Minibinder substitutions against a Staphylococcus kloosii nuclear transport factor 2 family protein

The target is a nuclear transport factor 2 family protein from Staphylococcus kloosii.

Target sequence: MNQAIKQQSDTETLSQFYAESFIAANLNGVNTGHKNETFQQMMHESYKYYRAIGTQEMKFLDVSVAKIDELHVIAHTTWQATYLKDDQEITIPFNAHYLLQIRQNKPVIFGWITGDEQQLLQEYGII

Starting binder: MKFEDLSPKSQEFIEKNKPFIRPGPLAPGSDDEDEDVKLSKKLYEEIFNKILEKYYKVTGKSPNQ

Predicted starting complex, target first:
């Protein structure tokens, strides 16, 4: 019944939150992307990666919003991720910043900026 | 499992696309990607609703405008 058509569900389920094109940036660079098959692969590989490094939970903590104009805001989100490493739970706070366009009360993400996640994970011994 | 245990193809894709790999609102934490996607959708909806709430405050708009 339902949700067994994974590839179709994943595309419709999560893609609805994104614009047709977007920019992603962190301390290692800037990339552009489109809401296409590569985007679906990126989502799939992201889940594989986070499972591979021991992620147990990703908890949303709070958001603040900065207005750019009537249609555009930046959402500054704070998070707490919990990892299992050598039978120990390690909890790491982090931030992510989303660029959003809001039309008719429907937000879509057209970009995001994150910190140096690789360095943070190394500092805590996750990787 | 470690990153090094992923296939060479997966490792290459992740390295090439690191700026696209973002921590949230992806909610990994189960043995099943379908469950992770369901949890992520709930997080997207929760966060977007909170973003809308604050958007109305900073713009002076209302849900019915």
């Amino acid at each position: 019944m339902n949700q067994a058509i994974k590839q179709q569900s994943d595309t419709e389920t999560l893609s609805q939150f994104y614009a047709e094109s977007f920019i992603a940036a962190n301390l290692n660079g800037v990339n552009t992307g489109h809401k296409n098959e590569t985007f679906q692969q990126m989502m799939h590989e992201s889940y594989k990666y986070y499972r591979a490094i021991g992620t147990q939970e990703m908890k949303f903590l709070d958001v603040s919003v900065a207005k750019i104009d009537e249609l555009h805001v930046i959402a500054h989100t704070t998070w707490q991720a919990t990892y299992l490493k050598d039978d120990q739970e390690i909890t790491i706070p982090f931030n992510a910043h989303y660029l959003l366009q809001i039309r008719q009360n429907k937000p879509v993400i057209f970009g995001w900026i994150t910190g140096d996640e690789q360095q943070l994970l190394q500092e805590y011994g996750i990787i | 499992m470690k990153f090094e245990d992923l296939s060479p193809k997966s490792q290459e894709f992740i390295e090439k696309n690191k700026p696209f790999i973002r921590p949230g609102p992806l909610a990994p934490g189960s043995d099943d990607e379908d469950e992770d996607v369901k949890l992520s959708k709930k997080l997207y909806e929760e966060i977007f609703n909170k973003i809308l709430e604050k958007y109305y405050k900073v713009t002076g708009k209302s849900p019915n405008q």

All structures and outcomes here are computed predictions, and none comes from an assay.

1. Binding-wise, the G29H/L52Y variant is predicted to be impaired relative to the starting design, which is the first baseline. In the binder's second helix, L52 rests against target N105 and P107. Tyrosine keeps those contacts and adds hydrogen bonds to the backbone of target N105 and K106. Binder loop position 29 only grazes the target as either glycine or histidine. These local contacts do not explain the decline, and both substitutions are dropped.

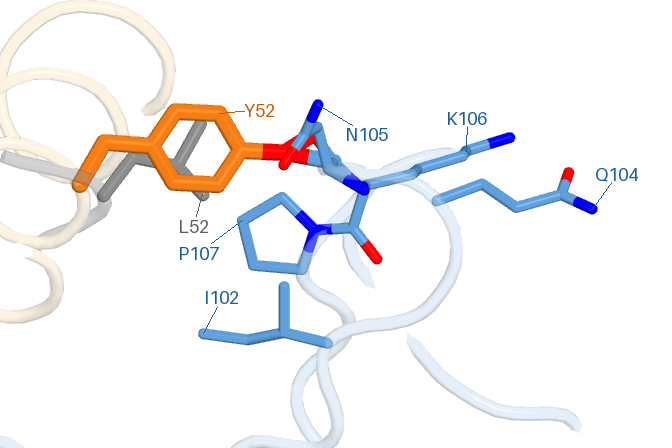
L52Y near target N105, K106 and P107, with the old side chain gray, the new one orange and target residues blue. Here and below, any dashes link polar atoms that lie close in one sampled model; a bond that most other predictions lack is treated as absent in the text.

2. With K16A/F20V, the design is expected to bind about as tightly as the baseline. Both positions lie in the binder's first helix, where K16 hardly reaches the target. F20 covers a broad patch that includes target F22, A24, N31, M42 and W112, while the smaller valine loses the aromatic partners F22 and W112. The ring looks important but appears dispensable. The baseline stays.

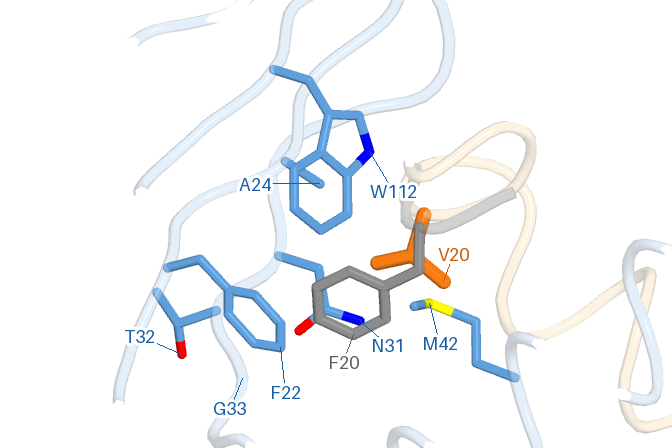
F20V beside target F22, A24, N31, M42 and W112.

3. For predicted binding to the target, S40V/Y44F is strongly detrimental. In the binder's second helix, S40 hydrogen-bonds to target Y47, and Y44 to target Y18. Valine and phenylalanine still fit against these tyrosines but have no hydroxyl to offer, and binder R22 also loses its bond to target Y18. This surface probably needs polar partners as well as nonpolar cover, though the trial cannot apportion the loss. Neither substitution is kept.

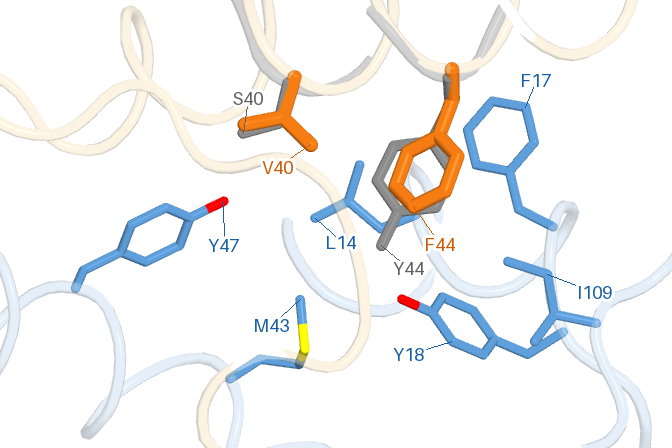
S40V and Y44F among target L14, F17, Y18 and Y47.

4. What L6F/L52E/K61G produces is much weaker predicted binding. In the baseline, binder loop residue L6 touches target A52, L52 meets target N105 and P107, and loop residue K61 forms a salt bridge with target E70. The variant cannot be placed reliably, so its contacts are unknown. A charge against the target's proline, the missing lysine or the bulkier ring could each contribute. All three are discarded.

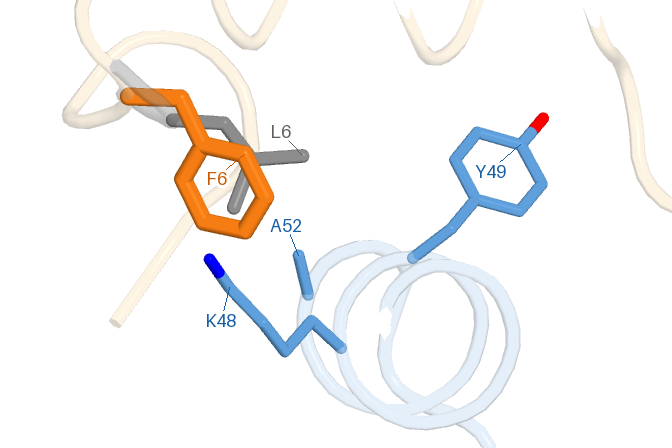
L6F near target K48, Y49 and A52.

5. Binding-wise, the A27H variant is predicted to be essentially unchanged. A27, in the loop between the binder's helices, has no consistent partner, and histidine merely brushes target R51. In this pose the ring seems to find little to hold, and the baseline stays.

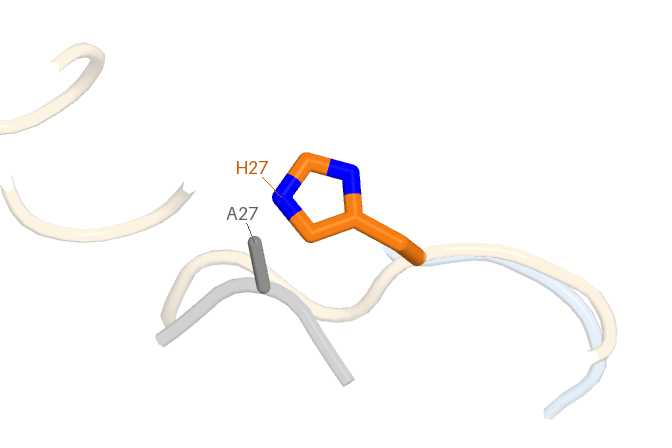
A27H, with the old binder laid onto the new pose and no target residue close enough to be drawn.

6. The F13R/F20I design is modelled as about as tight a binder as the baseline. In the binder's first helix, F13 lies against target T38, Q41, M42 and E45, whereas arginine finds no lasting contact. I20 gives up the phenylalanine's broad packing and makes a backbone hydrogen bond to target W112. Binder S10 also loses its bonds to target E45 and K48. New contacts from binder loop residues R22, P23 and P25 may compensate. Neither substitution is adopted.

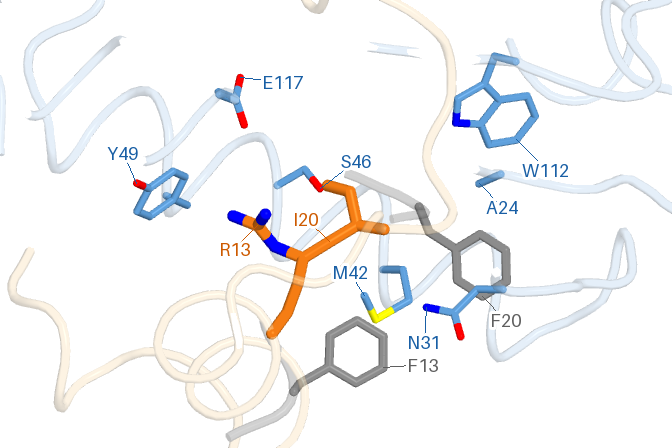
F13R and F20I with target A24, N31, M42, Y49 and W112.

7. For binding to the target, F13K/K38R is predicted to be neutral. Like arginine, lysine at binder position 13 loses the ring's contacts and does not pair with target E45. Position 38, in the second helix, stays clear of the target with either side chain. Binder R22 gains a salt bridge with target E117, which may offset the lost packing. The baseline stays.

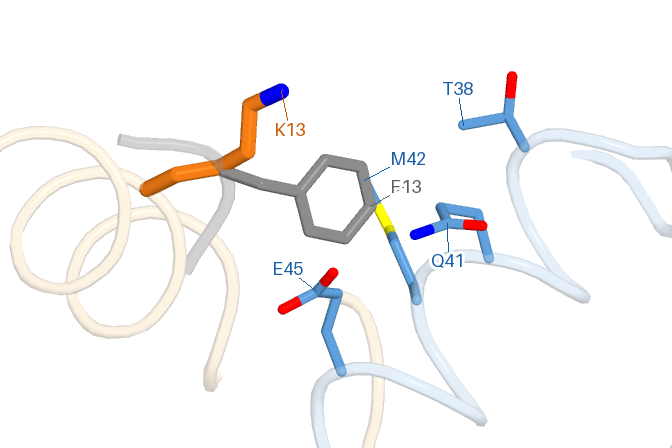
F13K beside target T38, Q41, M42 and E45.

8. What L26Y/L52F produces is weaker modelled binding. In the binder's central loop, L26 touches target Y47, and tyrosine extends to target Y50 as well. F52 adds target I102 to the leucine's partners. The added contacts do not explain the result, although binder R22 loses its hold on target Y18 and M43, so the larger rings may disturb the fit elsewhere. Both are dropped.

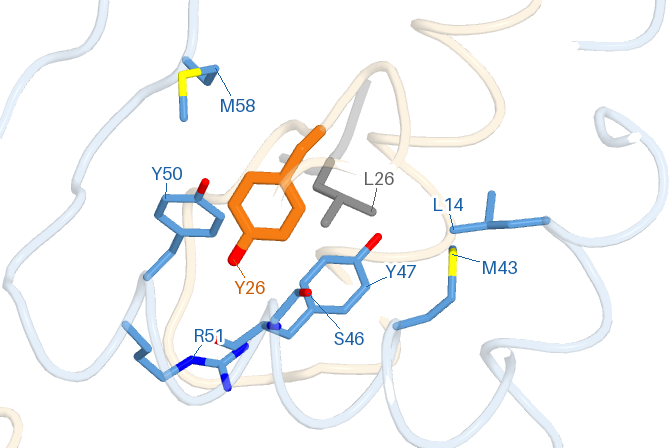
L26Y among target S46, Y47, Y50 and R51.

9. Binding-wise, the P19E/P23M/I47M variant is predicted to be improved. In the binder's central loop, P23 lies against target M58 and F94. M23 instead reaches a largely hydrophobic cluster of target Y18, F39, M42, M43 and W112, and its backbone bonds to Y18. In the first helix, E19 keeps most of the proline's neighbors and gains a backbone hydrogen bond to target W112. In the second, M47 adds target T77 and Y98 to the isoleucine's contacts with target F60 and W79.

Flexible methionines plausibly fill these spaces better, and replacing prolines frees backbone NH groups, but no substitution can be credited alone. All three enter the new baseline.

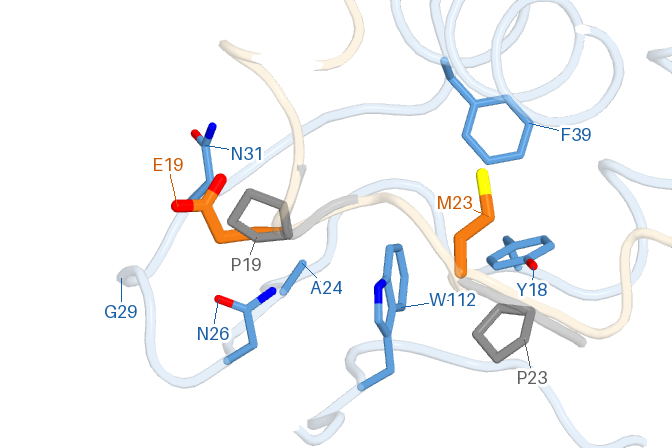
P19E and P23M near target Y18, A24, N31, F39 and W112, with the old binder laid onto the new pose.

10. With K2Q/S40L/Q65M, the design is expected to bind more loosely than the baseline. L40 sits against target L14 and Y47 but cannot make the serine's hydrogen bond to Y47. At the binder's ends, position 2 loses a backbone bond to target A52, and position 65 loses one to target N105. Together with trial 3, this suggests that the S40 hydroxyl matters, although neither trial isolates it. None of these substitutions is kept.

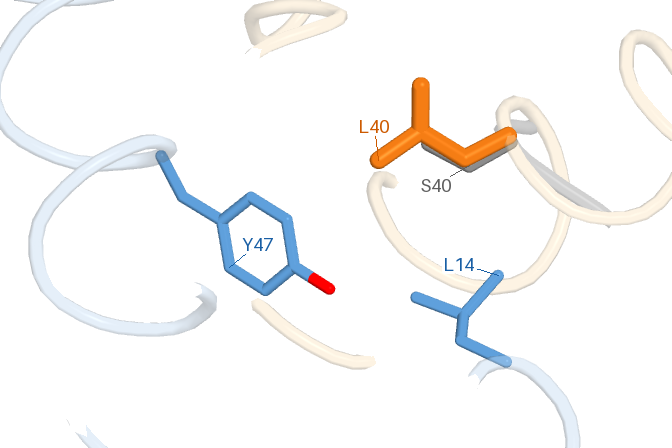
S40L beside target L14 and Y47.

11. For predicted binding, N17D/L43M is neutral. In the binder's first helix, N17 skims target N31, while aspartate touches target M42, an unremarkable partner for a charge. In the second helix, methionine retains the leucine's contact with target W79 but loses target M58. These small shifts may cancel, and the baseline stays.

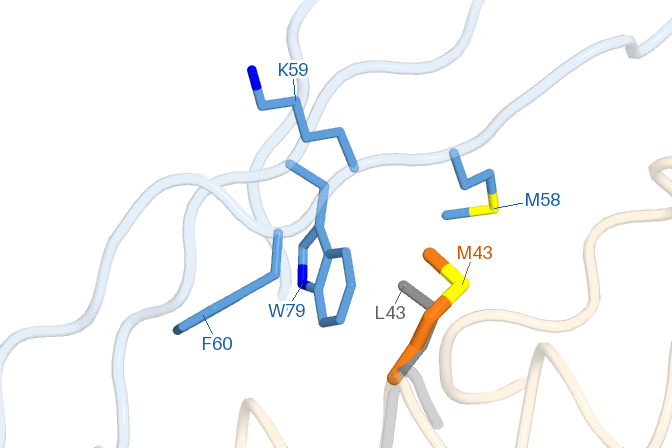
L43M near target M58, F60 and W79.

12. What A27H/K42E produces is tighter predicted binding. Binder A27 only just reaches target Y47 and M58, but histidine now settles against target E57 and M58 and hydrogen-bonds to the backbone of M58. A27H alone was neutral in trial 5, so the loop as altered in trial 9 may position it better. Binder position 42, in the second helix, has no lasting target contact before or after, though an indirect effect of its charge reversal cannot be excluded. Both substitutions join the baseline.

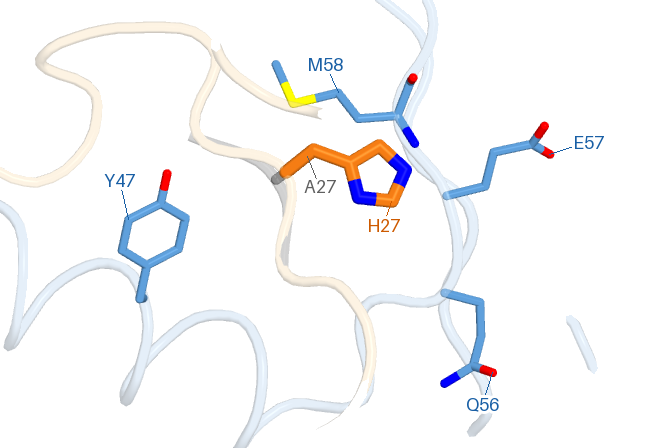
A27H beside target Y47, Q56, E57 and M58.

13. Binding-wise, the F20G variant is computed to be about unchanged. Glycine gives up all of the ring's packing, including that with target F22, M42 and W112, and makes a backbone hydrogen bond to target N26. Binder I21 picks up target A24, and the backbone of binder R22 bonds to target W112. This rearrangement may explain why losing the whole side chain is tolerated. The baseline retains F20.

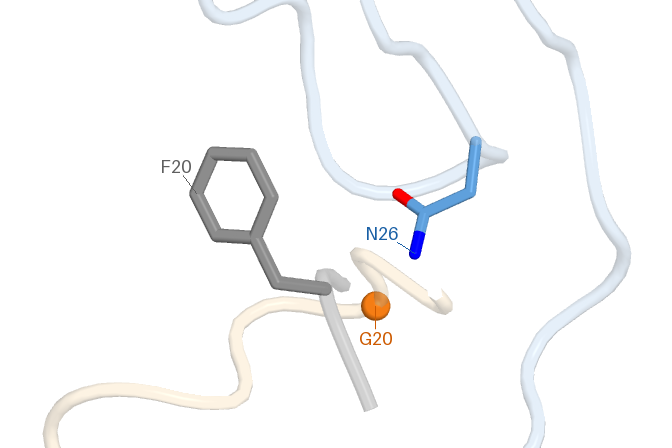
G20 from F20G near target N26, with the old binder laid onto the new pose.

14. The I21L design is predicted to bind more tightly than the baseline. At the start of the binder's central loop, isoleucine contacts target Y49 and Y50, with a backbone bond to target S46. Leucine keeps Y49, trades Y50 for target M42, and bonds through its backbone to target T114 instead. The two side chains are the same size, so moving the branch away from the backbone probably allows a better fit. This substitution earns the credit alone and is carried forward.

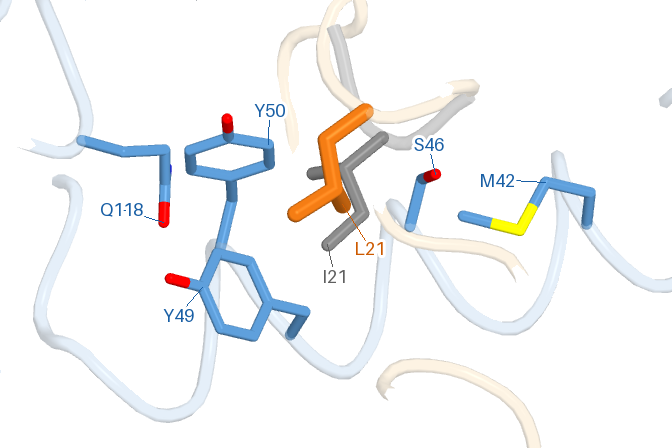
I21L among target M42, S46, Y49 and Y50.

15. For binding to the target, K18H/V37Y is expected to be neutral. In the binder's first helix, H18 keeps the lysine's contacts with target N26 and N28 and adds a side-chain hydrogen bond to N26. In the second helix, Y37 stays on target D10 and L14, leaves target T13, reaches target Y47 and bonds to target T11. Binder L21 loses its bond to target T114, perhaps offsetting these gains. The baseline stays.

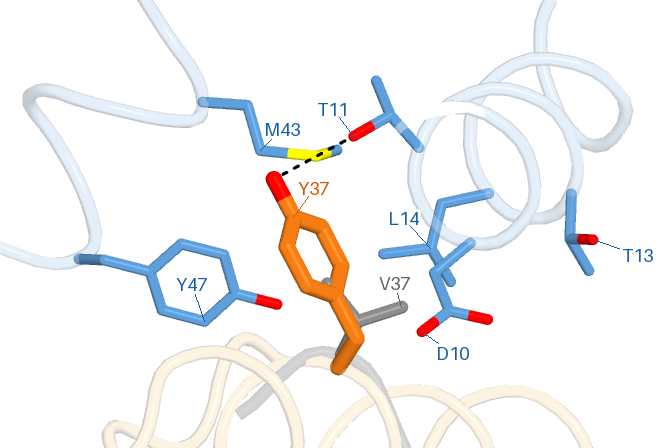
V37Y near target D10, T11, T13, L14 and Y47.

16. What I14V/E19L/P63V produces is weaker computed binding. In the binder's first helix, V14 still meets target Y49, and L19 keeps the backbone bond to target W112 while shifting from target A24 toward A25 and N26. Neighboring binder K18 loses target N26 and N28, and in the binder's tail V63 loses the proline's backbone bond to target N105. Leucine may suit this asparagine-rich patch poorly, but the causes cannot be separated. All three are dropped.

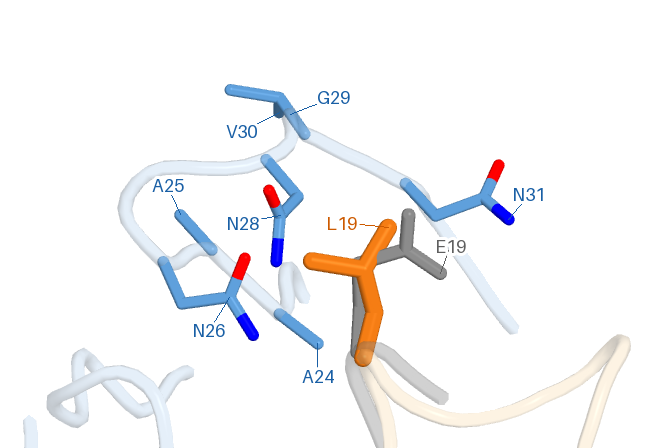
E19L beside target A24, A25, N26, G29 and N31.

17. Binding-wise, the F20L/E33D variant is predicted to be about unchanged. Binder L20 keeps only target M42 and W112 from the phenylalanine's patch and adds a backbone bond to W112. In the binder's second helix, E33 sits close to the like charge of target D10, and the shorter aspartate withdraws from it. Relief of that repulsion could balance the lost packing, or both effects may be minor. Neither substitution is adopted.

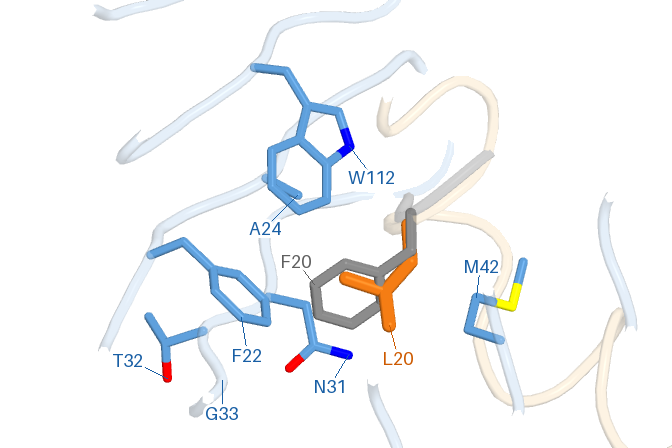
F20L with target F22, A24, N31, M42 and W112.

18. With E45D, the design is modelled to bind about as tightly as the baseline. This position in the binder's second helix only grazes target F17 with either acid, so shortening it probably has little to disturb. The baseline stays.

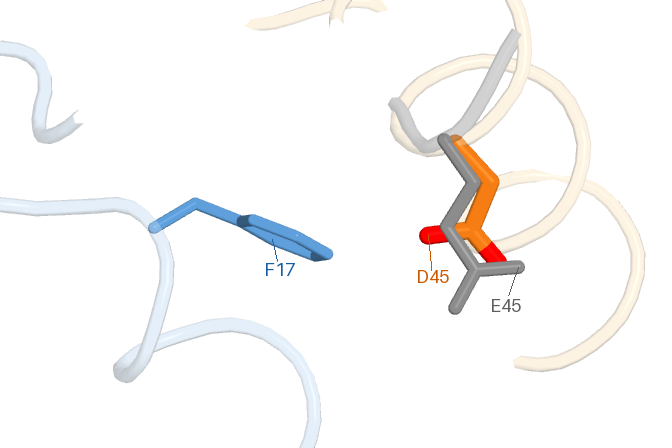
E45D near target F17.

The best design overall comes from trial 14. It carries P19E/I21L/P23M/A27H/K42E/I47M and is predicted to bind far better than the starting design, with a confidently modelled interface.

Final binder: MKFEDLSPKSQEFIEKNKEFLRMGPLHPGSDDEDEDVKLSKELYEEMFNKILEKYYKVTGKSPNQ

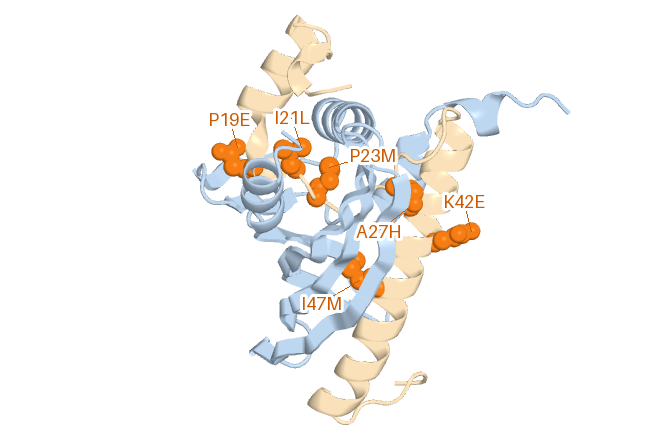
The final complex, with the target pale blue, the binder pale orange and the side chains that differ from the start as orange spheres.

The predictions favor a binder whose central loop fits closely into the target's hydrophobic surfaces. The clearest preference is leucine over isoleucine at binder position 21, against target M42 and Y49. The favored loop also has a flexible nonpolar M23 against target F39, M42, M43 and W112, and a hydrogen-bonding H27 at the backbone of target M58, with E19 just ahead of the loop. These three arrived alongside other substitutions, so their individual value is less certain.

Along the binder's second helix, the predictions favor nonpolar side chains with well-placed hydroxyls. M47 meets target F60 and W79, while the untested F48 and I51 meet target L100. S40 and Y44 supply hydrogen bonds to target Y47 and Y18. The changes to avoid are removing those hydroxyls and putting an aromatic or acidic residue in place of L52, since every variant that did so has weaker predicted binding, though always with other substitutions present. Binder positions 13 and 20 tolerate the replacements tried despite their broad contacts, so extensive contact alone does not show that a side chain is needed.